The target is a YybH family protein from Nitrogeniibacter aestuarii: MDKNLQDDIRAIGDVIDTWVEAAKCGDLERIFSLYTDDLVAFDAIGALSFNDLATYRSHWQQCLDMCDGEMIFEMRDRCIEPTGDTALVHYLVRCGGRKPDGSEQTGEMRASVFLRRTSAGWKIRHEHYSMPFDPRDCAPGA

The starting binder is a nanobody, numbered sequentially rather than by an antibody scheme: QVQLVETGGGLVQPGGSLRLSCTASGFFLRFYTVTWYRQAPGKQRELVAVIWNFGNFTNYTDSVRGRFTISRDNTKNMVYLQMNSLKPEDTAVYYCNVIGNESWGQGTQVTVSS

A model of the two together, with the target as the first chain:
């Protein structure tokens, strides 16, 4: 493996790990330090897309305000694929929350994250979170 | 414009129960995180309950926890708020909304008095 490739994989992994820890702590300053200024986000919650950091920050805050207890964000099958000054990361994640009474509500999501090398290091340019749905949930009432 | 319609409010004695309904035209609630808010006269609108489109997770403001239950029925395109053990301080206009929507419906009045 090329030494530059190994260094990039490590650096990208560090960005993703930092994002996860910041998200679990609700540290919006830290989360948003990892985004490019021109981030486009497809979150699984809320609007179809976010392309304005102030709006996306308000969305993050709103979602955090609606949670109580500990965030669960357990990543698996992570793959990091750098190419030049861009990178793709994708993973599966068990996410949700643990309430103060110890009960958990979790579900499975998939993520695709695109990063760009900047003068300040690797930054997230695009993130996409989704979950599959059962088409029977969209059956019209007759 | 997408519209949300609240129904099921009314006058009830303390300790009573009501079930509010939230319906939408033009989209499936299955894909949205649905919230219930309430607004008493002279007060700010406050969050009551949320049901996420992800995993059907739910959360409640402390003053209603254990008494109110939010639920959804995707086959009917409906979200409900079951309100039990109602108290006079629950008197308010109740609104449903989805995260990302800036428009509010007319709401439904809940009045709890003896």

Every structure here, and every gain or loss, is computed rather than measured.

Would p.Phe54Leu with p.Phe57Tyr tighten or loosen the predicted grip? In the binder's CDR2, Phe54 rests against the target's Cys95, Met109 and Met131, and Phe57 against its Gln105 and Thr106.

Prediction: Loosen it greatly. No reliable pose emerges, so the starting design remains the current lead. Leucine may underfill the sulfur-rich patch, or tyrosine's hydroxyl may fit poorly.

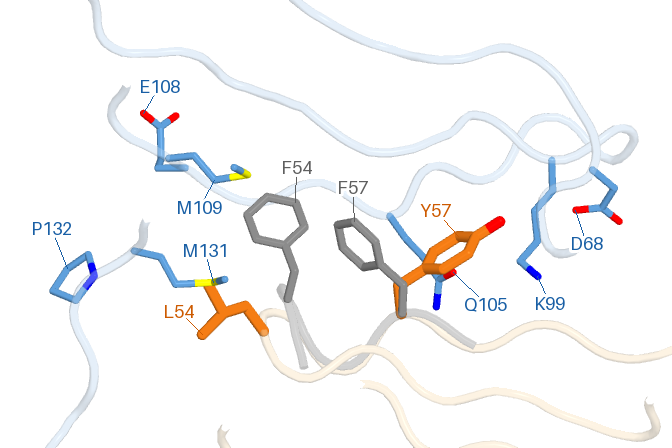
The swaps p.Phe54Leu and p.Phe57Tyr laid onto the earlier pose near target Gln105, Met109 and Met131, with old side chains gray, new ones orange and target residues blue. The close-ups each come from a single predicted structure, whose polar contacts are dashed; some don't hold up in repeat predictions, and the text doesn't count them.

Does p.Gly100Asp weaken or strengthen the modelled grip? This CDR3 glycine only grazes the target's Ala47.

Prediction: Strengthens it, and this candidate becomes the current lead. Asp100 hydrogen-bonds to the target's His59, Gln62 and Ala47 backbone and leans on its Phe50. Reaching these unused partners probably outweighs binder Ile99 losing target Gly46.

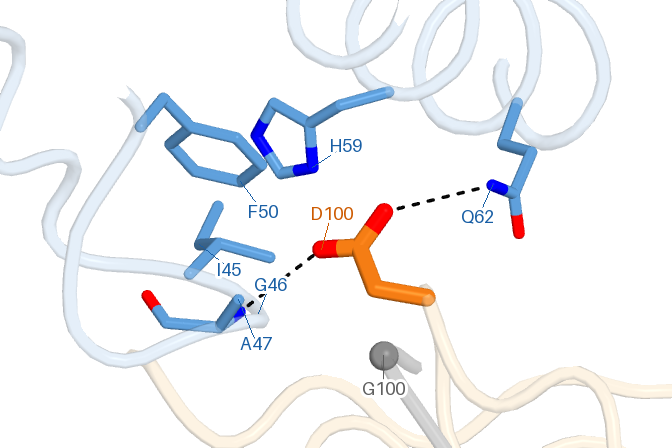
The swap p.Gly100Asp beside target Ala47, Phe50, His59 and Gln62.

Should I expect p.Phe28Thr with p.Arg30Asn to boost predicted binding? In CDR1, Phe28 now just brushes the target's Asp137 and Cys138, while Arg30 forms a salt bridge with that aspartate.

Prediction: Yes, a boost is likely, and both swaps join the current lead. Thr28 meets target Pro140, Asn30 hydrogen-bonds to the backbone of target Asp137, and binder Phe31 gains contact with Asp137 too. Shorter side chains may seat the loop better, though neither swap can be credited alone.

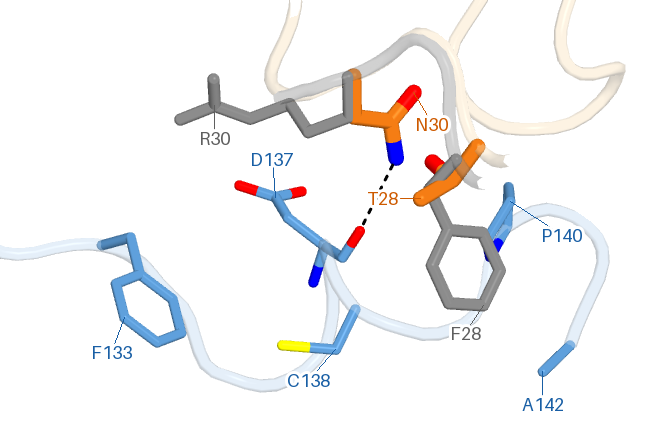
The swaps p.Phe28Thr and p.Arg30Asn near target Asp137, Cys138 and Pro140.

Would p.Asn53Met with p.Ile99Phe tighten or loosen the computed hold? Asn53 in CDR2 hydrogen-bonds to the target's Ala44 backbone, and Ile99 in CDR3 lies against its helical Gln62, Cys63 and Met66.

Prediction: Loosen it sharply. The candidate finds no convincing pose and is dropped. Methionine cannot replace the amide's hydrogen bond, and phenylalanine may crowd the helix.

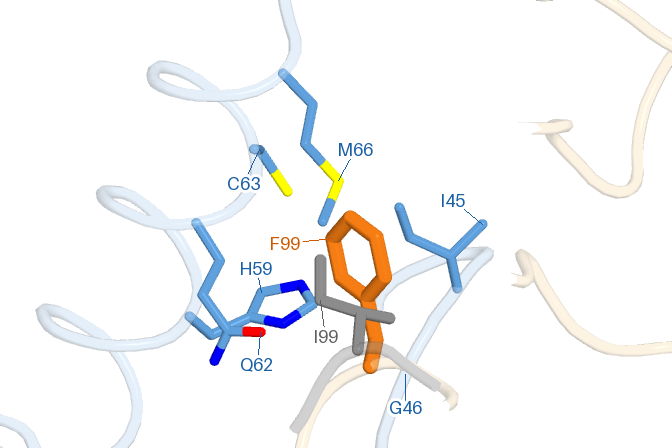
The swap p.Ile99Phe near target Gln62, Cys63 and Met66.

Could you tell me whether p.Phe57Ser with p.Asn59Asp weakens or strengthens the predicted grip? Phe57 covers target Gln105 and Thr106. Its CDR2 neighbor Asn59 hydrogen-bonds to the target's Met66 backbone and touches its Asp68.

Prediction: Weakens it, so the current lead stands. Ser57 hydrogen-bonds to target Gln105 but leaves Thr106. Asp59 gains a salt bridge to target Lys99 and a hydrogen bond to the Asp68 backbone, yet sits near Asp68's negative charge. Repulsion and lost packing may outweigh the new bonds.

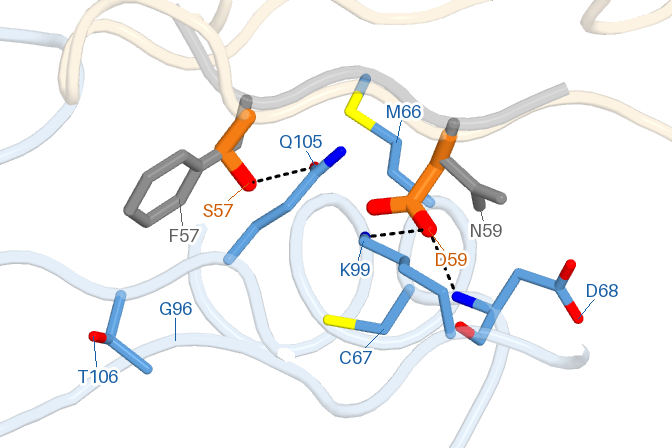
The swaps p.Phe57Ser and p.Asn59Asp near target Asp68, Lys99 and Gln105.

Should I expect p.Asp100Asn to improve modelled binding? Asp100 hydrogen-bonds to the target's Ala47, His59 and Gln62 and presses against its Phe50.

Prediction: No, expect a steep decline, and Asp100 stays. Asparagine keeps the hydrogen bonds but loses the packing against target Ala47, Phe50 and His59. The charge may matter, although the contacts hardly explain so large a drop.

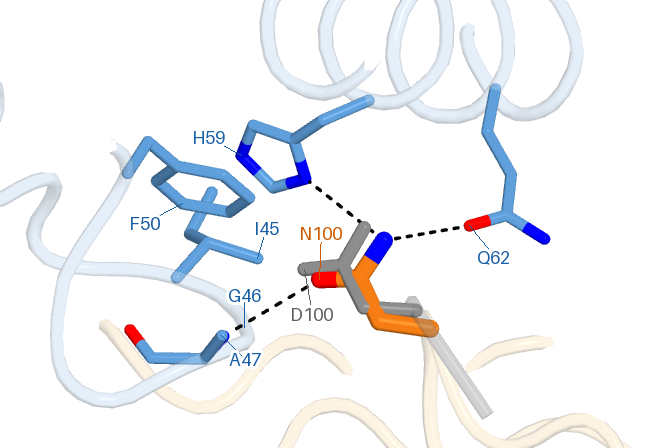
The swap p.Asp100Asn beside target Ala47, His59 and Gln62.

Would p.Phe31Asp with p.Thr35Asp tighten or loosen the predicted grip? In CDR1, Phe31 nestles against target Phe133, Asp137 and Cys138, while Thr35 touches target Met66.

Prediction: Loosen it greatly, and neither swap is kept. Asp31 makes no lasting contact, while Asp35 still meets Met66. Carboxylates probably suit these largely nonpolar spots poorly, especially with the target's Asp137 nearby.

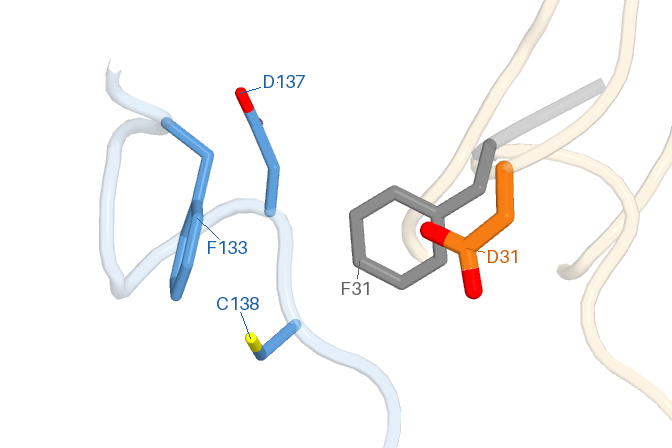
The swap p.Phe31Asp near target Phe133, Asp137 and Cys138.

Does p.Phe31Tyr with p.Val50Glu weaken or strengthen the computed grip? Phe31 occupies the target's Phe133 patch, and Val50 in CDR2 rests on its Met66.

Prediction: Weakens it severely. With no dependable pose, the candidate is set aside. Burying glutamate against methionine is plausibly costly, but tyrosine's hydroxyl could also contribute.

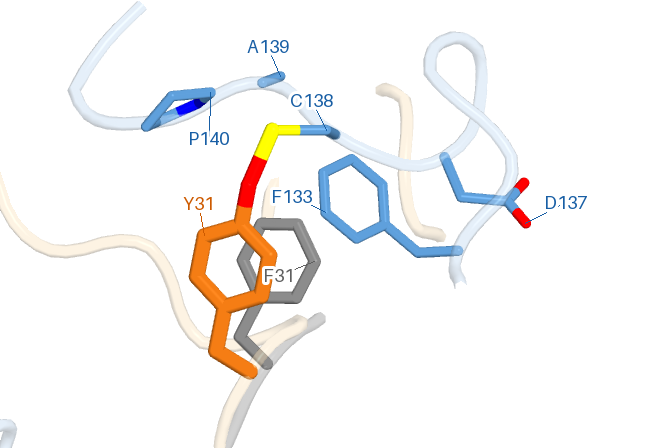
The swap p.Phe31Tyr near target Phe133, Asp137 and Cys138.

Should I expect p.Asn30Ile with p.Phe54Leu to boost predicted binding? Asn30 hydrogen-bonds to the target's Asp137 backbone, and Phe54 sits against its Cys95, Met109 and Met131.

Prediction: No, expect a large decline, leaving the current lead unchanged. Ile30 touches Asp137 without the hydrogen bond, and Leu54 leaves its patch, merely skimming target Pro132. Both Leu54 candidates fare badly, suggesting the ring matters, though neither isolates it.

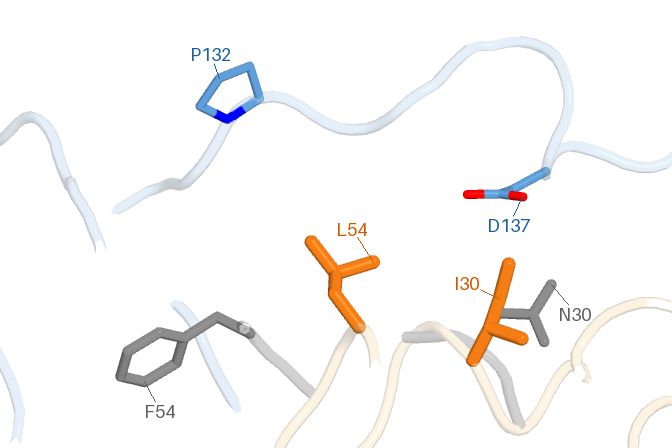
The swaps p.Asn30Ile and p.Phe54Leu near target Pro132 and Asp137, with the old binder laid onto the new pose.

Would p.Ile99Gln tighten or loosen the modelled hold? Ile99 lies along the target's helix at Gln62, Cys63 and Met66.

Prediction: Loosen it drastically. No trustworthy pose remains, so Ile99 stays. Together with the Phe99 candidate, this suggests a site that prefers a compact, nonpolar side chain.

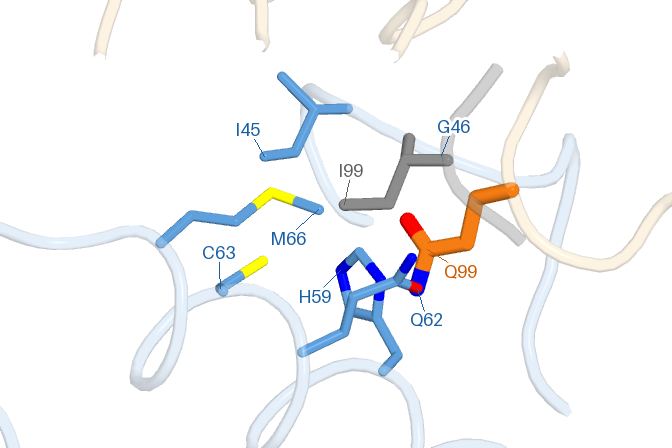
The swap p.Ile99Gln near target Gln62, Cys63 and Met66.

Could you advise whether p.Trp52Ile weakens or strengthens the predicted grip? This CDR2 tryptophan spans target Ile45, Cys63 and Met66.

Prediction: Weakens it, and Trp52 is retained. Ile52 has no stable contact, and binder Thr35 and Leu47 lose target Met66, although binder Phe54 picks up target Phe133 and Asp137. Hydrophobicity alone seems insufficient without the broad ring's reach.

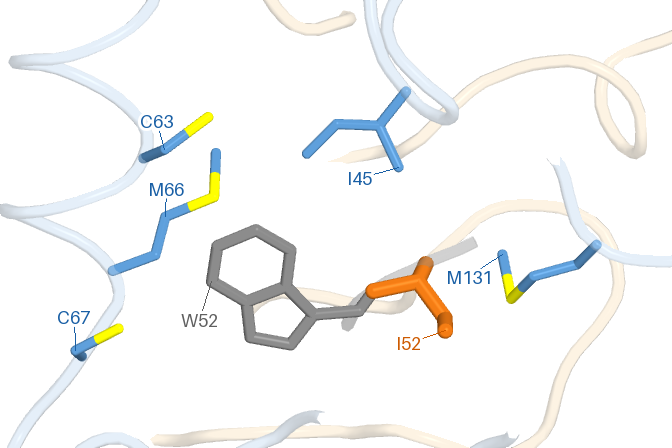
The swap p.Trp52Ile near target Ile45, Cys63 and Met66.

Should I expect p.Val50Lys with p.Phe57Tyr to raise computed binding? Val50 contacts target Met66, and Phe57 contacts target Gln105 and Thr106.

Prediction: No, expect a sharp decline. The candidate lacks a credible pose and is discarded. Either charge at position 50 now accompanies a collapse, but so does Tyr57 in both its appearances, so the cause is unresolved.

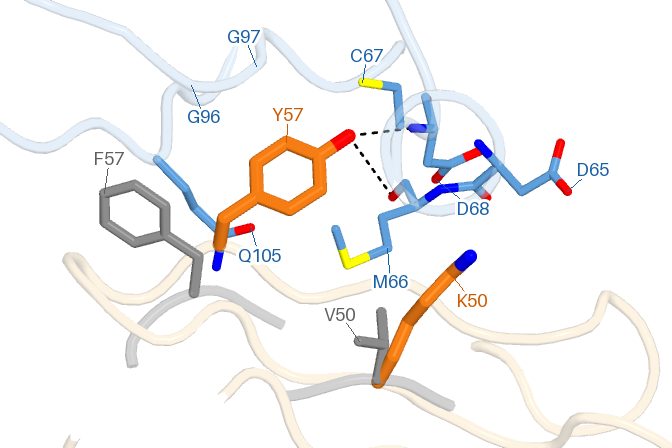
The swaps p.Val50Lys and p.Phe57Tyr near target Met66, Asp68 and Gln105.

Would p.Phe31Asn with p.Trp52Asp tighten or loosen the predicted grip? Phe31 meets the target's Phe133, Asp137 and Cys138, and Trp52 its Ile45, Cys63 and Met66.

Prediction: Loosen it greatly. The model settles on no firm pose, and the current lead stands. Small polar groups presumably cannot cover the surfaces these rings do.

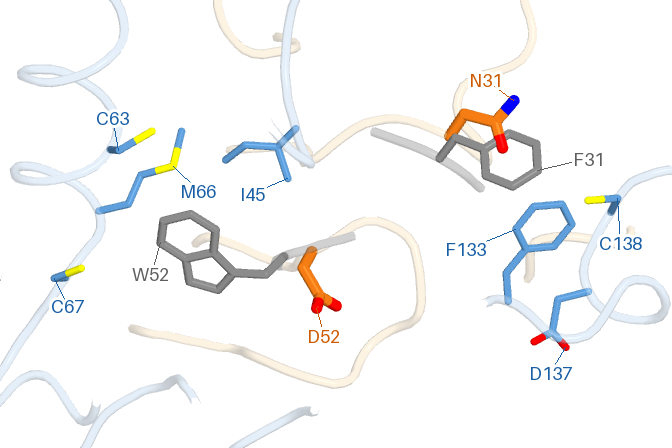
The swaps p.Phe31Asn and p.Trp52Asp near target Ile45, Met66, Phe133 and Cys138.

Does p.Phe31Pro with p.Asn53Asp weaken or strengthen the modelled grip? Phe31 lies on the target's Phe133 patch, and Asn53 hydrogen-bonds to its Ala44 backbone.

Prediction: Weakens it, so neither swap carries forward. Neither new residue keeps a steady contact, and binder Asn30 loses its hydrogen bond to target Asp137. Proline may reshape CDR1, and aspartate lacks asparagine's hydrogen-bond donor.

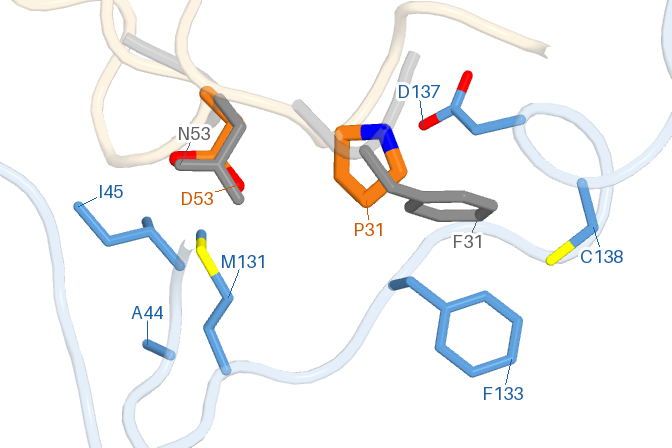
The swaps p.Phe31Pro and p.Asn53Asp near target Ala44, Phe133 and Asp137.

Should I expect p.Thr33Val with p.Phe57Ile to boost predicted binding? Thr33 in CDR1 scarcely reaches target Ile45 and Met66, while Phe57 rests on target Gln105 and Thr106.

Prediction: Yes, a boost is likely, and this becomes the current lead. Val33 settles against Ile45, and Ile57 keeps both of phenylalanine's partners. Binder Asn56 gains a hydrogen bond to target Gln105, and binder Asn59 and Tyr60 to target Asp68, with Asn59 releasing the Met66 backbone. Better nonpolar fit may explain the gain, though the swaps' shares are unknown.

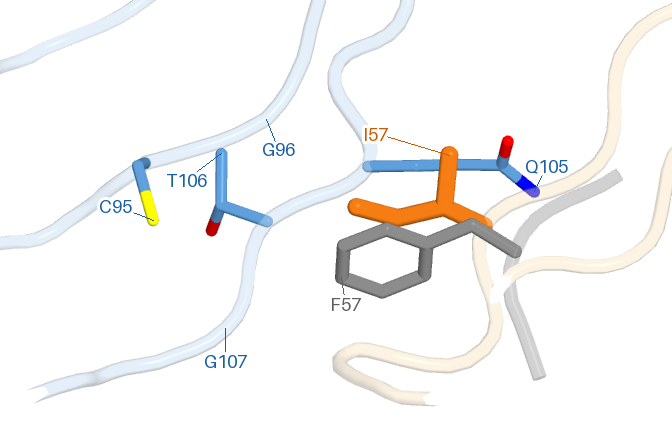
The swap p.Phe57Ile beside target Gln105 and Thr106.

The best design overall carries p.Phe28Thr, p.Arg30Asn, p.Thr33Val, p.Phe57Ile and p.Gly100Asp. It is predicted to be far better than the start, with moderate confidence in its interface.

Its sequence is: QVQLVETGGGLVQPGGSLRLSCTASGFTLNFYVVTWYRQAPGKQRELVAVIWNFGNITNYTDSVRGRFTISRDNTKNMVYLQMNSLKPEDTAVYYCNVIDNESWGQGTQVTVSS

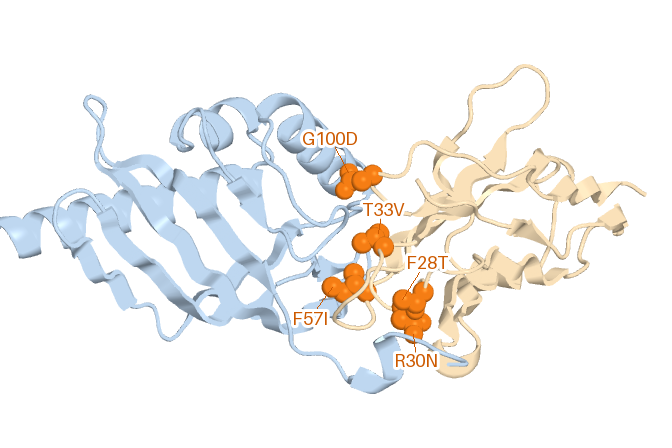
The final complex, with the target pale blue, the binder pale orange and side chains that differ from the start as orange spheres.

What does this target want from a binder? The predictions favor broad Trp52 and compact, nonpolar Val33, Val50 and Ile99 around the target's Ile45 and Met66. They also favor Phe31 at its Phe133, Phe54 at its Met109 and Met131, and Ile57 along its Gln105 and Thr106. Among polar residues, they favor Asp100 facing target His59 and Gln62, short Thr28 and Asn30 by target Pro140 and Asp137, Asn53 at the target's Ala44 backbone, and neutral Asn59 beside its Asp68.

They argue against shrinking Trp52, making position 99 polar or neutralizing Asp100. On the weaker evidence of paired swaps, they also discourage replacing Phe31 or Phe54, tyrosine at position 57, and charges against the target's Met66.